Engineer: The target is RelE, the toxin of a bacterial addiction module. Its binding site spans a strand, neighbouring helices and an acidic tail.

Target sequence: MKKYKIYHSARFDGELAKFDLDFQRRVDKIEGQLVDNPYTGDPLNVKWFREKRIGKYRVYYLIYEDFSAVFMVGISEKKDQQRVINTIRLMFDFFKKEIGDLFDDKDIT

Starting 90-residue minibinder: MSFTPEEYLEVLKDMGEDLELDLIIIRREGSDNFLVIKDGKPYLFNASNNKDILKKIKEIVDGDYVISFFTYRKDGKTFYVFRIRKLEKQ

Folding the sequences together gives this model.
């Protein structure tokens, strides 16, 4: 059974820190589910960009299948959803660079 | 190039990381080593890339975990920082 590793972007950590402990525990529960199957979230145009719901909030993540990695990238209220989704889309190249730094560091010879 | 434990600890202090509460790992971009802070104690390990760090995390942590990954730039230097938190069984 394939398992995925959960990564937080710095942006996601900064946003998550503003929430109370109950919300953070609910995020932990979602992440536990994503370890086993990250495709349970609702797709946002492409299958590797998805959301999960926590009450009036949405948590957003990217799936990097080649690395078996889930990258938590944002949180919004439902009312701000489209604006935050658009922001994350504009940041796809930035997140690609972060994952590249994480997994494909340059050799030292 | 190698960084000393003291140099790595200075960077983590500048960032404001709470070294007593977390499992934290730091590596300077291009260096041949990294520092692990576990239970407030520093340990130095060799690495040629960040994949060696990911392997070390898997050795240290039982079960599922979350990695907070960020880069920190200071004085023209880039540091990769990993904060690891264990996922508790639901």
């Amino acid at each position: 059974m394939k398992k995925y590793k959960i990564y937080h972007s710095a942006r996601f950590d900064g946003e998550l820190a503003k929430f109370d402990l109950d919300f953070q525990r609910r995020v932990d529960k979602i992440e536990g589910q994503l370890v086993d199957n990250p495709y349970t979230g609702d797709p946002l145009n492409v299958k590797w960009f998805r959301e999960k719901r926590i009450g009036k909030y949405r948590v957003y993540y990217l799936i990097y299948e080649d690395f078996s990695a889930v990258f938590m990238v944002g949180i919004s209220e439902k009312k701000d959803q489209q604006r935050v989704i658009n922001t994350i889309r504009l940041m796809f190249d930035f997140f690609k660079k972060e994952i590249g730094d994480l997994f494909d560091d340059k050799d030292i010879t | 190039m190698s960084f000393t434990p003291e140099e790595y600890l200075e960077v983590l202090k500048d960032m404001g990381e709470d070294l007593e509460l977390d499992l934290i790992i730091i590596r300077r971009e291009g260096s041949d080593n990294f520092l692990v802070i576990k239970d407030g104690k520093p340990y130095l390990f060799n690495a040629s890339n960040n994949k060696d760090i990911l392997k070390k995390i898997k050795e240290i942590v039982d079960g599922d975990y979350v990695i907070s990954f960020f880069t920190y730039r200071k004085d023209g230097k880039t540091f990769y920082v990993f904060r690891i938190r264990k996922l508790e069984k639901q």

Analyst: All structures and binding effects here are model predictions, so experiments might show something different. At the start, binder strand 4 pairs with the target backbone at I6 and H8, while binder helix 2 lies near target D101 and F103.

Engineer: The opening trial makes the binder replacements S31Y, N50L and Y65E. What happens?

Analyst: It ranks far worse. Originally, loop residue S31 grazes target I108, helical N50 hydrogen-bonds to the target D101 backbone, and Y65 in strand 4 rests against target K5. The variant cannot be placed reliably, so the cause is unclear.

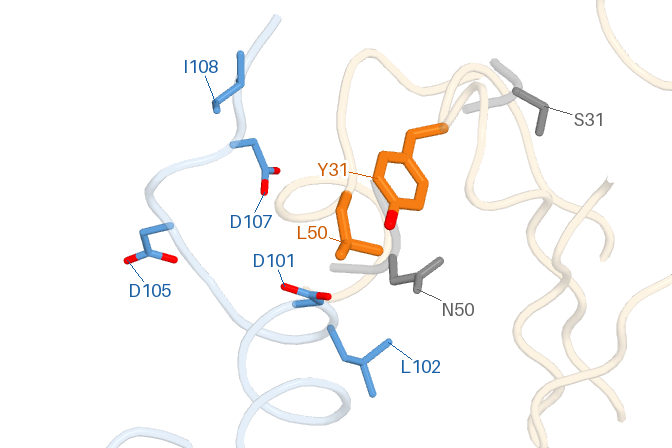
N50L and S31Y are shown near target D101, D105 and I108, with old side chains gray, new ones orange and target residues blue. Dashes in these pictures mark polar contacts in a single prediction; only those that persist from model to model count as bonds in the text.

Engineer: What about S48K, in a loop?

Analyst: Predicted binding is improved, and this becomes the baseline, the design that further replacements build on. S48 only brushes target K106 and I108, whereas K48 lies against target D107 and forms a backbone hydrogen bond with I108. A positive side chain probably suits this acidic tail.

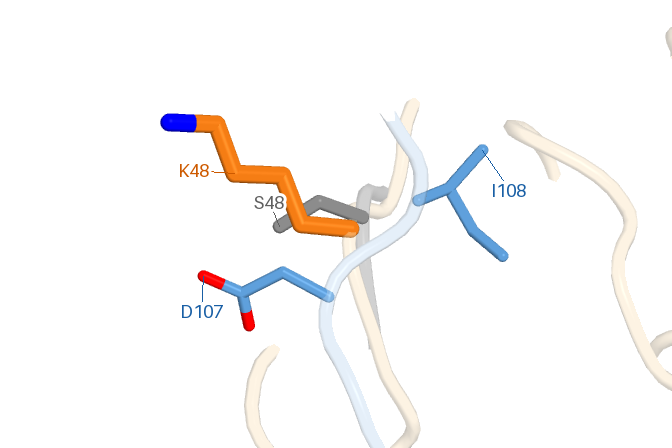
S48K is shown with target D107 and I108.

Engineer: And V66F, Y80R and L87N?

Analyst: Predicted affinity is much lower. In the baseline, strand residues V66 and Y80 contact target I6 and H8, and D101, respectively, while loop residue L87 meets target D28 and E31. No dependable pose emerges, so no single replacement can be blamed.

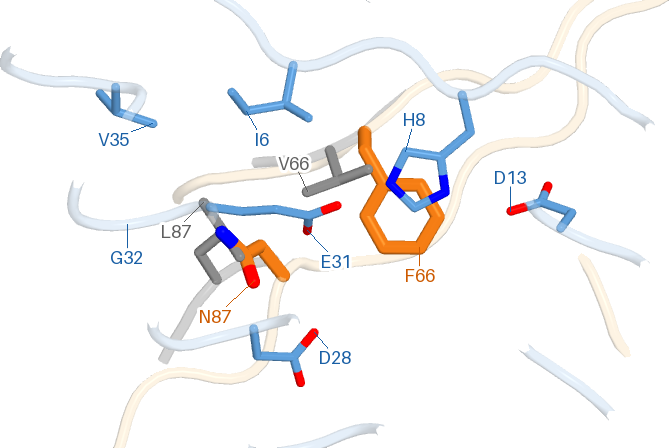
V66F and L87N are shown with target I6, H8, D28 and E31.

Engineer: How do S31M, L54Y and D64L fare?

Analyst: They rank far worse. In helix 2, Y54 keeps leucine's contacts with target L102 and F103, adding Y7 and a hydrogen bond to the L102 backbone. M31 still grazes target I108. However, loop residue L64 trades a salt bridge with target K3 for contact with V35, and binder R27 loses its bridge to target D105. The lost charge pairs may outweigh the added packing.

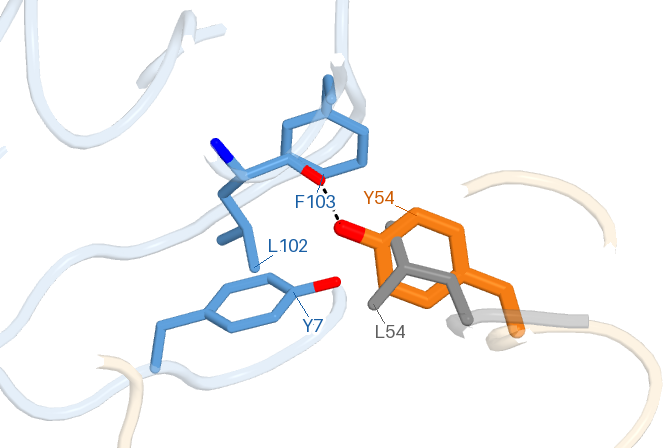
L54Y is shown with target Y7, L102 and F103.

Engineer: What follows from R27V, K51V and R85H?

Analyst: This is expected to be a much weaker binder. In the baseline, strand residues form salt bridges, R27 with target D105 and R85 with target D28 and E31, while helical K51 hydrogen-bonds to the target F103 backbone. Removing positive charge plausibly hurts against this acidic surface, though the variant's pose is uncertain.

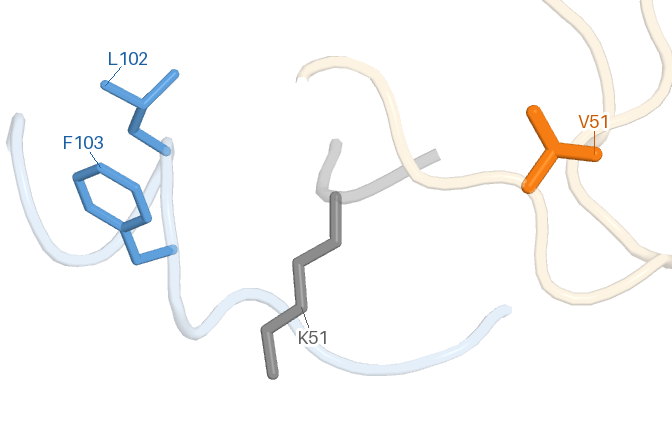
K51V is shown near target L102 and F103, with the variant laid onto the earlier design's pose.

Engineer: What does S68N do alone?

Analyst: Predicted binding is sharply reduced. S68, in strand 4, hydrogen-bonds to target D13, and with asparagine no reliable complex is found. Asparagine can also donate hydrogen bonds, so serine's small size or geometry probably matters.

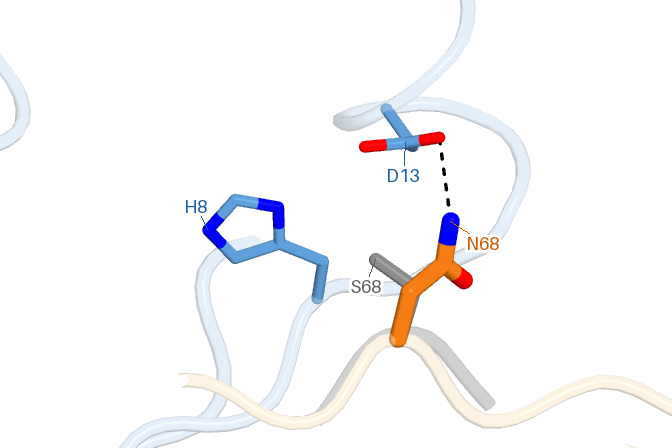
S68N is shown with target H8 and D13.

Engineer: And G30A, D64W and S68H?

Analyst: That trial ranks far worse. G30 originally skims target I108, D64 pairs with target K3, and S68 bonds to target D13. The new contacts cannot be read with confidence. The result fits a need for a small residue at 68, without isolating it.

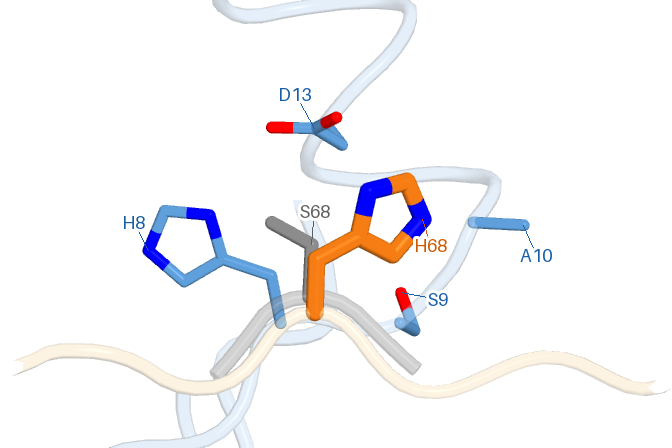
S68H is shown with target H8, S9, A10 and D13.

Engineer: What about the loop replacements G30M, S31N and N49R?

Analyst: Predicted affinity is lower. R49 stays against target D105 and bonds to its backbone, but lacks asparagine's hydrogen bond to D107. M30 only brushes the tail, N31 makes no lasting contact, and binder K48 loses its backbone bond to target I108. Extra positive charge alone seems insufficient here.

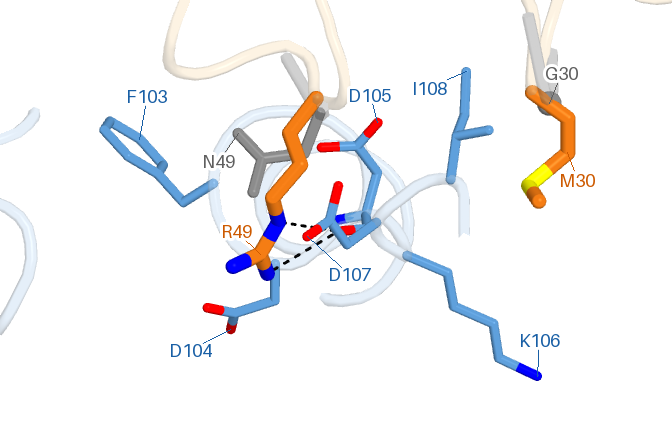
N49R and G30M are shown with target D105, K106, D107 and I108.

Engineer: How does N50F compare?

Analyst: Predicted binding is essentially unchanged, so N50 stays. The ring settles against target Y7, L102 and F103, but hydrogen bonds to target D101 and D105 disappear, as do the neighbouring binder loop's bonds to the tail. Hydrophobic gains appear to balance polar losses.

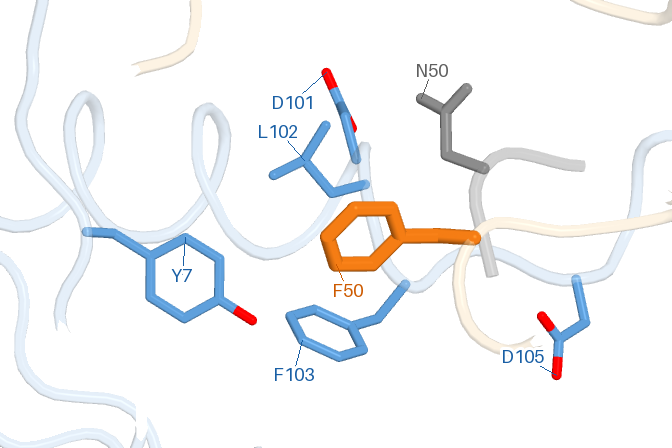
N50F is shown with target Y7, D101, L102, F103 and D105.

Engineer: What about K48A, N49P and V66I?

Analyst: The variant ranks worse. I66 keeps valine's contacts with target I6 and H8. A48 lets go of target D107 and I108, and P49 merely grazes target D104 instead of holding D105 and D107. Binder R27 also loses its salt bridge, so an altered grip on the tail is the likelier cause.

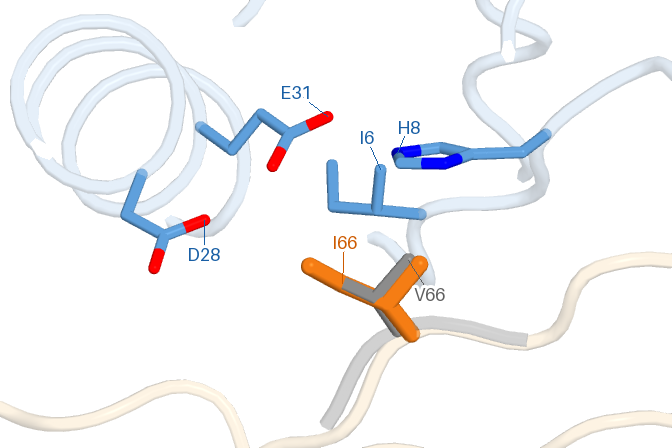
V66I is shown with target I6, H8, D28 and E31.

Engineer: And K48I, I67T and R85K?

Analyst: They rank about the same, and the baseline stays. I48 leans on target I108 without lysine's backbone bond or D107 contact. T67 preserves the strand pairing and the contact with target Y7, perhaps because threonine is also beta-branched. K85 bridges to target D28 but no longer E31, suggesting that a shorter positive side chain can serve.

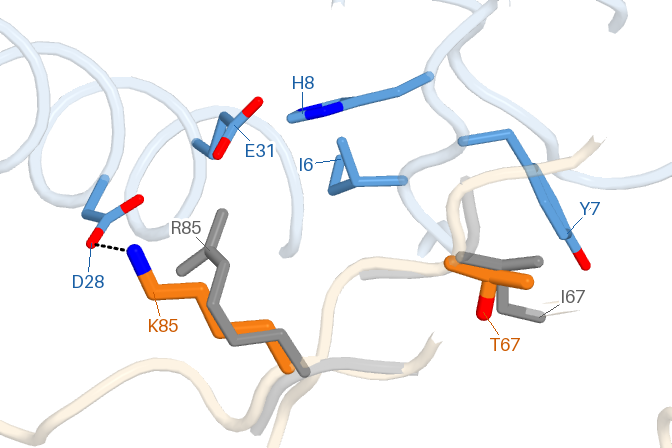
I67T and R85K are shown with target I6, Y7, H8, D28 and E31.

Engineer: What do D32P, D64N and R85F give?

Analyst: The result is expected to be a weaker binder. Loop residue P32 sits more fully against target I108 than aspartate does, but N64 loses the salt bridge to target K3, and F85 abandons target D28 and E31. Neutralizing these charged positions probably costs more than proline adds.

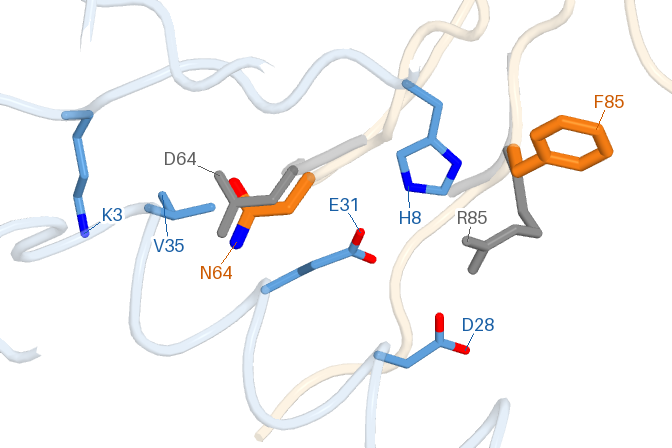
R85F and D64N are shown with target K3, D28, E31 and V35.

Engineer: How about N49Q, Y65W and I67V?

Analyst: These are predicted to destabilize the complex greatly. V67 retains the strand pairing, and W65 reaches target Y7 as well as K5. Q49, however, gives up target D105 and D107, and binder R27 and K48 lose their tail contacts. That rearrangement may be responsible, despite new bonds to target D104.

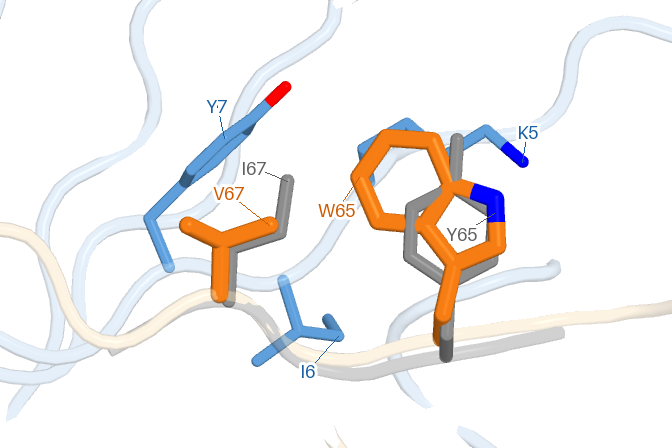
I67V and Y65W are shown with target K5, I6 and Y7.

Engineer: What happens with K58E, F69L and F70S?

Analyst: Predicted affinity is higher, and all three enter the baseline. In helix 2, K58 has no lasting partner, whereas E58 forms a salt bridge with target K5. In strand 4, L69 keeps the backbone bond to target H8 and contact with L102, exchanging target D101 for Y7 and F71. S70 drops a faint contact with target A10. Charge matching and hydrophobic fit may both contribute.

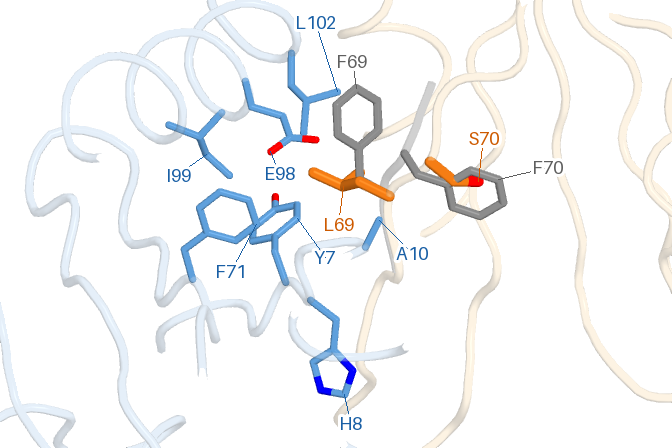
F69L and F70S are shown with target Y7, H8, A10, F71 and L102.

Engineer: And R28A, T71R and Y80R?

Analyst: This trial ranks far better and becomes the baseline. None of these strand positions holds the target steadily just beforehand. Now R71 forms salt bridges with target E98 and D101, and R80 with D101, while A28 stays out of contact. Binder G30 and K51 gain backbone bonds to target T109 and L102, respectively. The arginines plausibly complement the acidic helix, though no replacement is isolated.

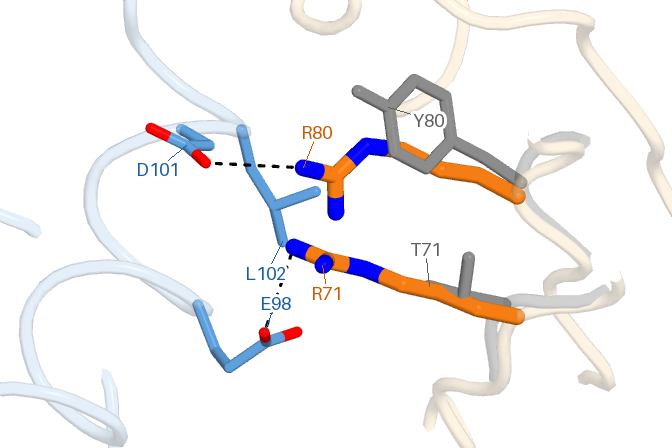
Y80R and T71R are shown with target E98, D101 and L102.

Engineer: What about K38R, R71P and E88P?

Analyst: Predicted affinity is about level, and the baseline is kept. Position 38, in strand 2, remains unengaged, and loop residue P88 gains contact with target D28. P71 loses the bridges to target E98 and D101, so either they are dispensable or other changes compensate.

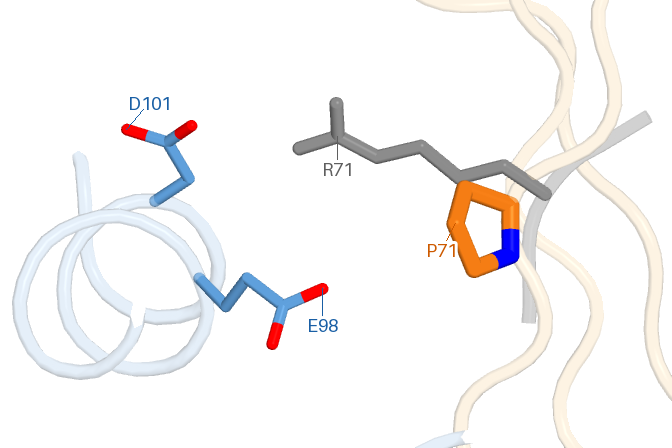
R71P is shown with target E98 and D101.

Engineer: How do R27W, G30N and N50Y fare?

Analyst: Predicted binding is reduced. W27 and N30 both rest on target I108, giving up a salt bridge, by now with target D107, and the backbone bond to T109. Y50 touches target D101 and L102 without asparagine's hydrogen bond. Packing seems a poor substitute for this set of polar links.

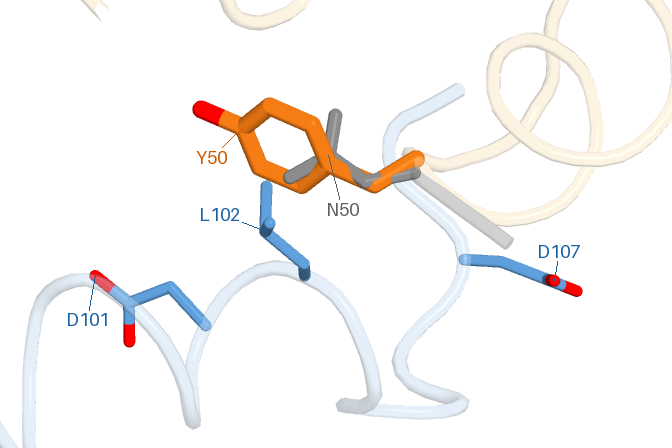
N50Y is shown with target D101, L102 and D107.

Engineer: And L54I, F82L and L87F?

Analyst: They rank worse. F87 spreads over target I6, E31, G32 and V35, where leucine meets D28 and E31. But I54 loses target F103, and L82, in strand 5, scarcely reaches target L102, which phenylalanine contacts. Looser packing on this hydrophobic patch is a plausible cause.

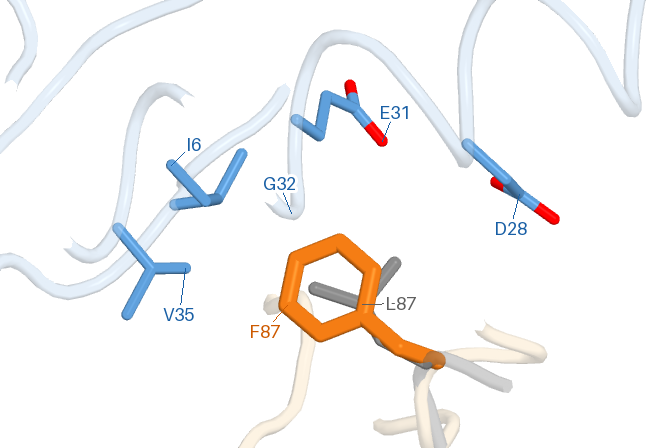
L87F is shown with target I6, D28, E31, G32 and V35.

Engineer: Which design ranks best overall?

Analyst: The one carrying R28A, S48K, K58E, F69L, F70S, T71R and Y80R. It is expected to be a much stronger binder than the start, and its interface is confidently predicted.

Final sequence: MSFTPEEYLEVLKDMGEDLELDLIIIRAEGSDNFLVIKDGKPYLFNAKNNKDILKKIEEIVDGDYVISLSRYRKDGKTFRVFRIRKLEKQ

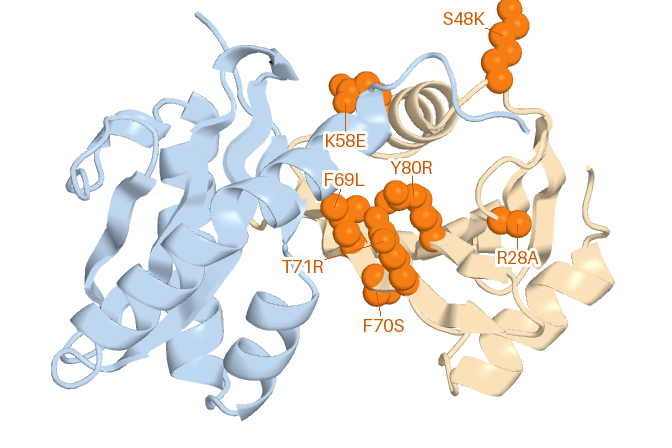
The final complex is shown with the target pale blue, the binder pale orange and side chains that differ from the start as orange spheres.

Engineer: What does this target want from a binder?

Analyst: The predictions favor a strand that pairs with target I6 and H8 through binder positions 67 and 69, with a small serine at 68 facing target D13. Hydrophobic binder L54, L69 and F82 cover the patch formed by target Y7, F71, L102 and F103.

Around that core, they favor complementary charges. Binder E58 and D64 meet target K5 and K3, binder R71 and R80 face the target helix at E98 and D101, and a positive residue at 85 meets target D28. Near the acidic tail, binder R27, K48 and N49 are favored. Positions 50, 67 and 71 show some tolerance.

The predictions argue against enlarging binder S68, neutralizing 27, 64 or 85, replacing N49, or loosening the packing at 54 and 82. Of these warnings, only the one for S68 rests on a single replacement; the others are inferred from combinations.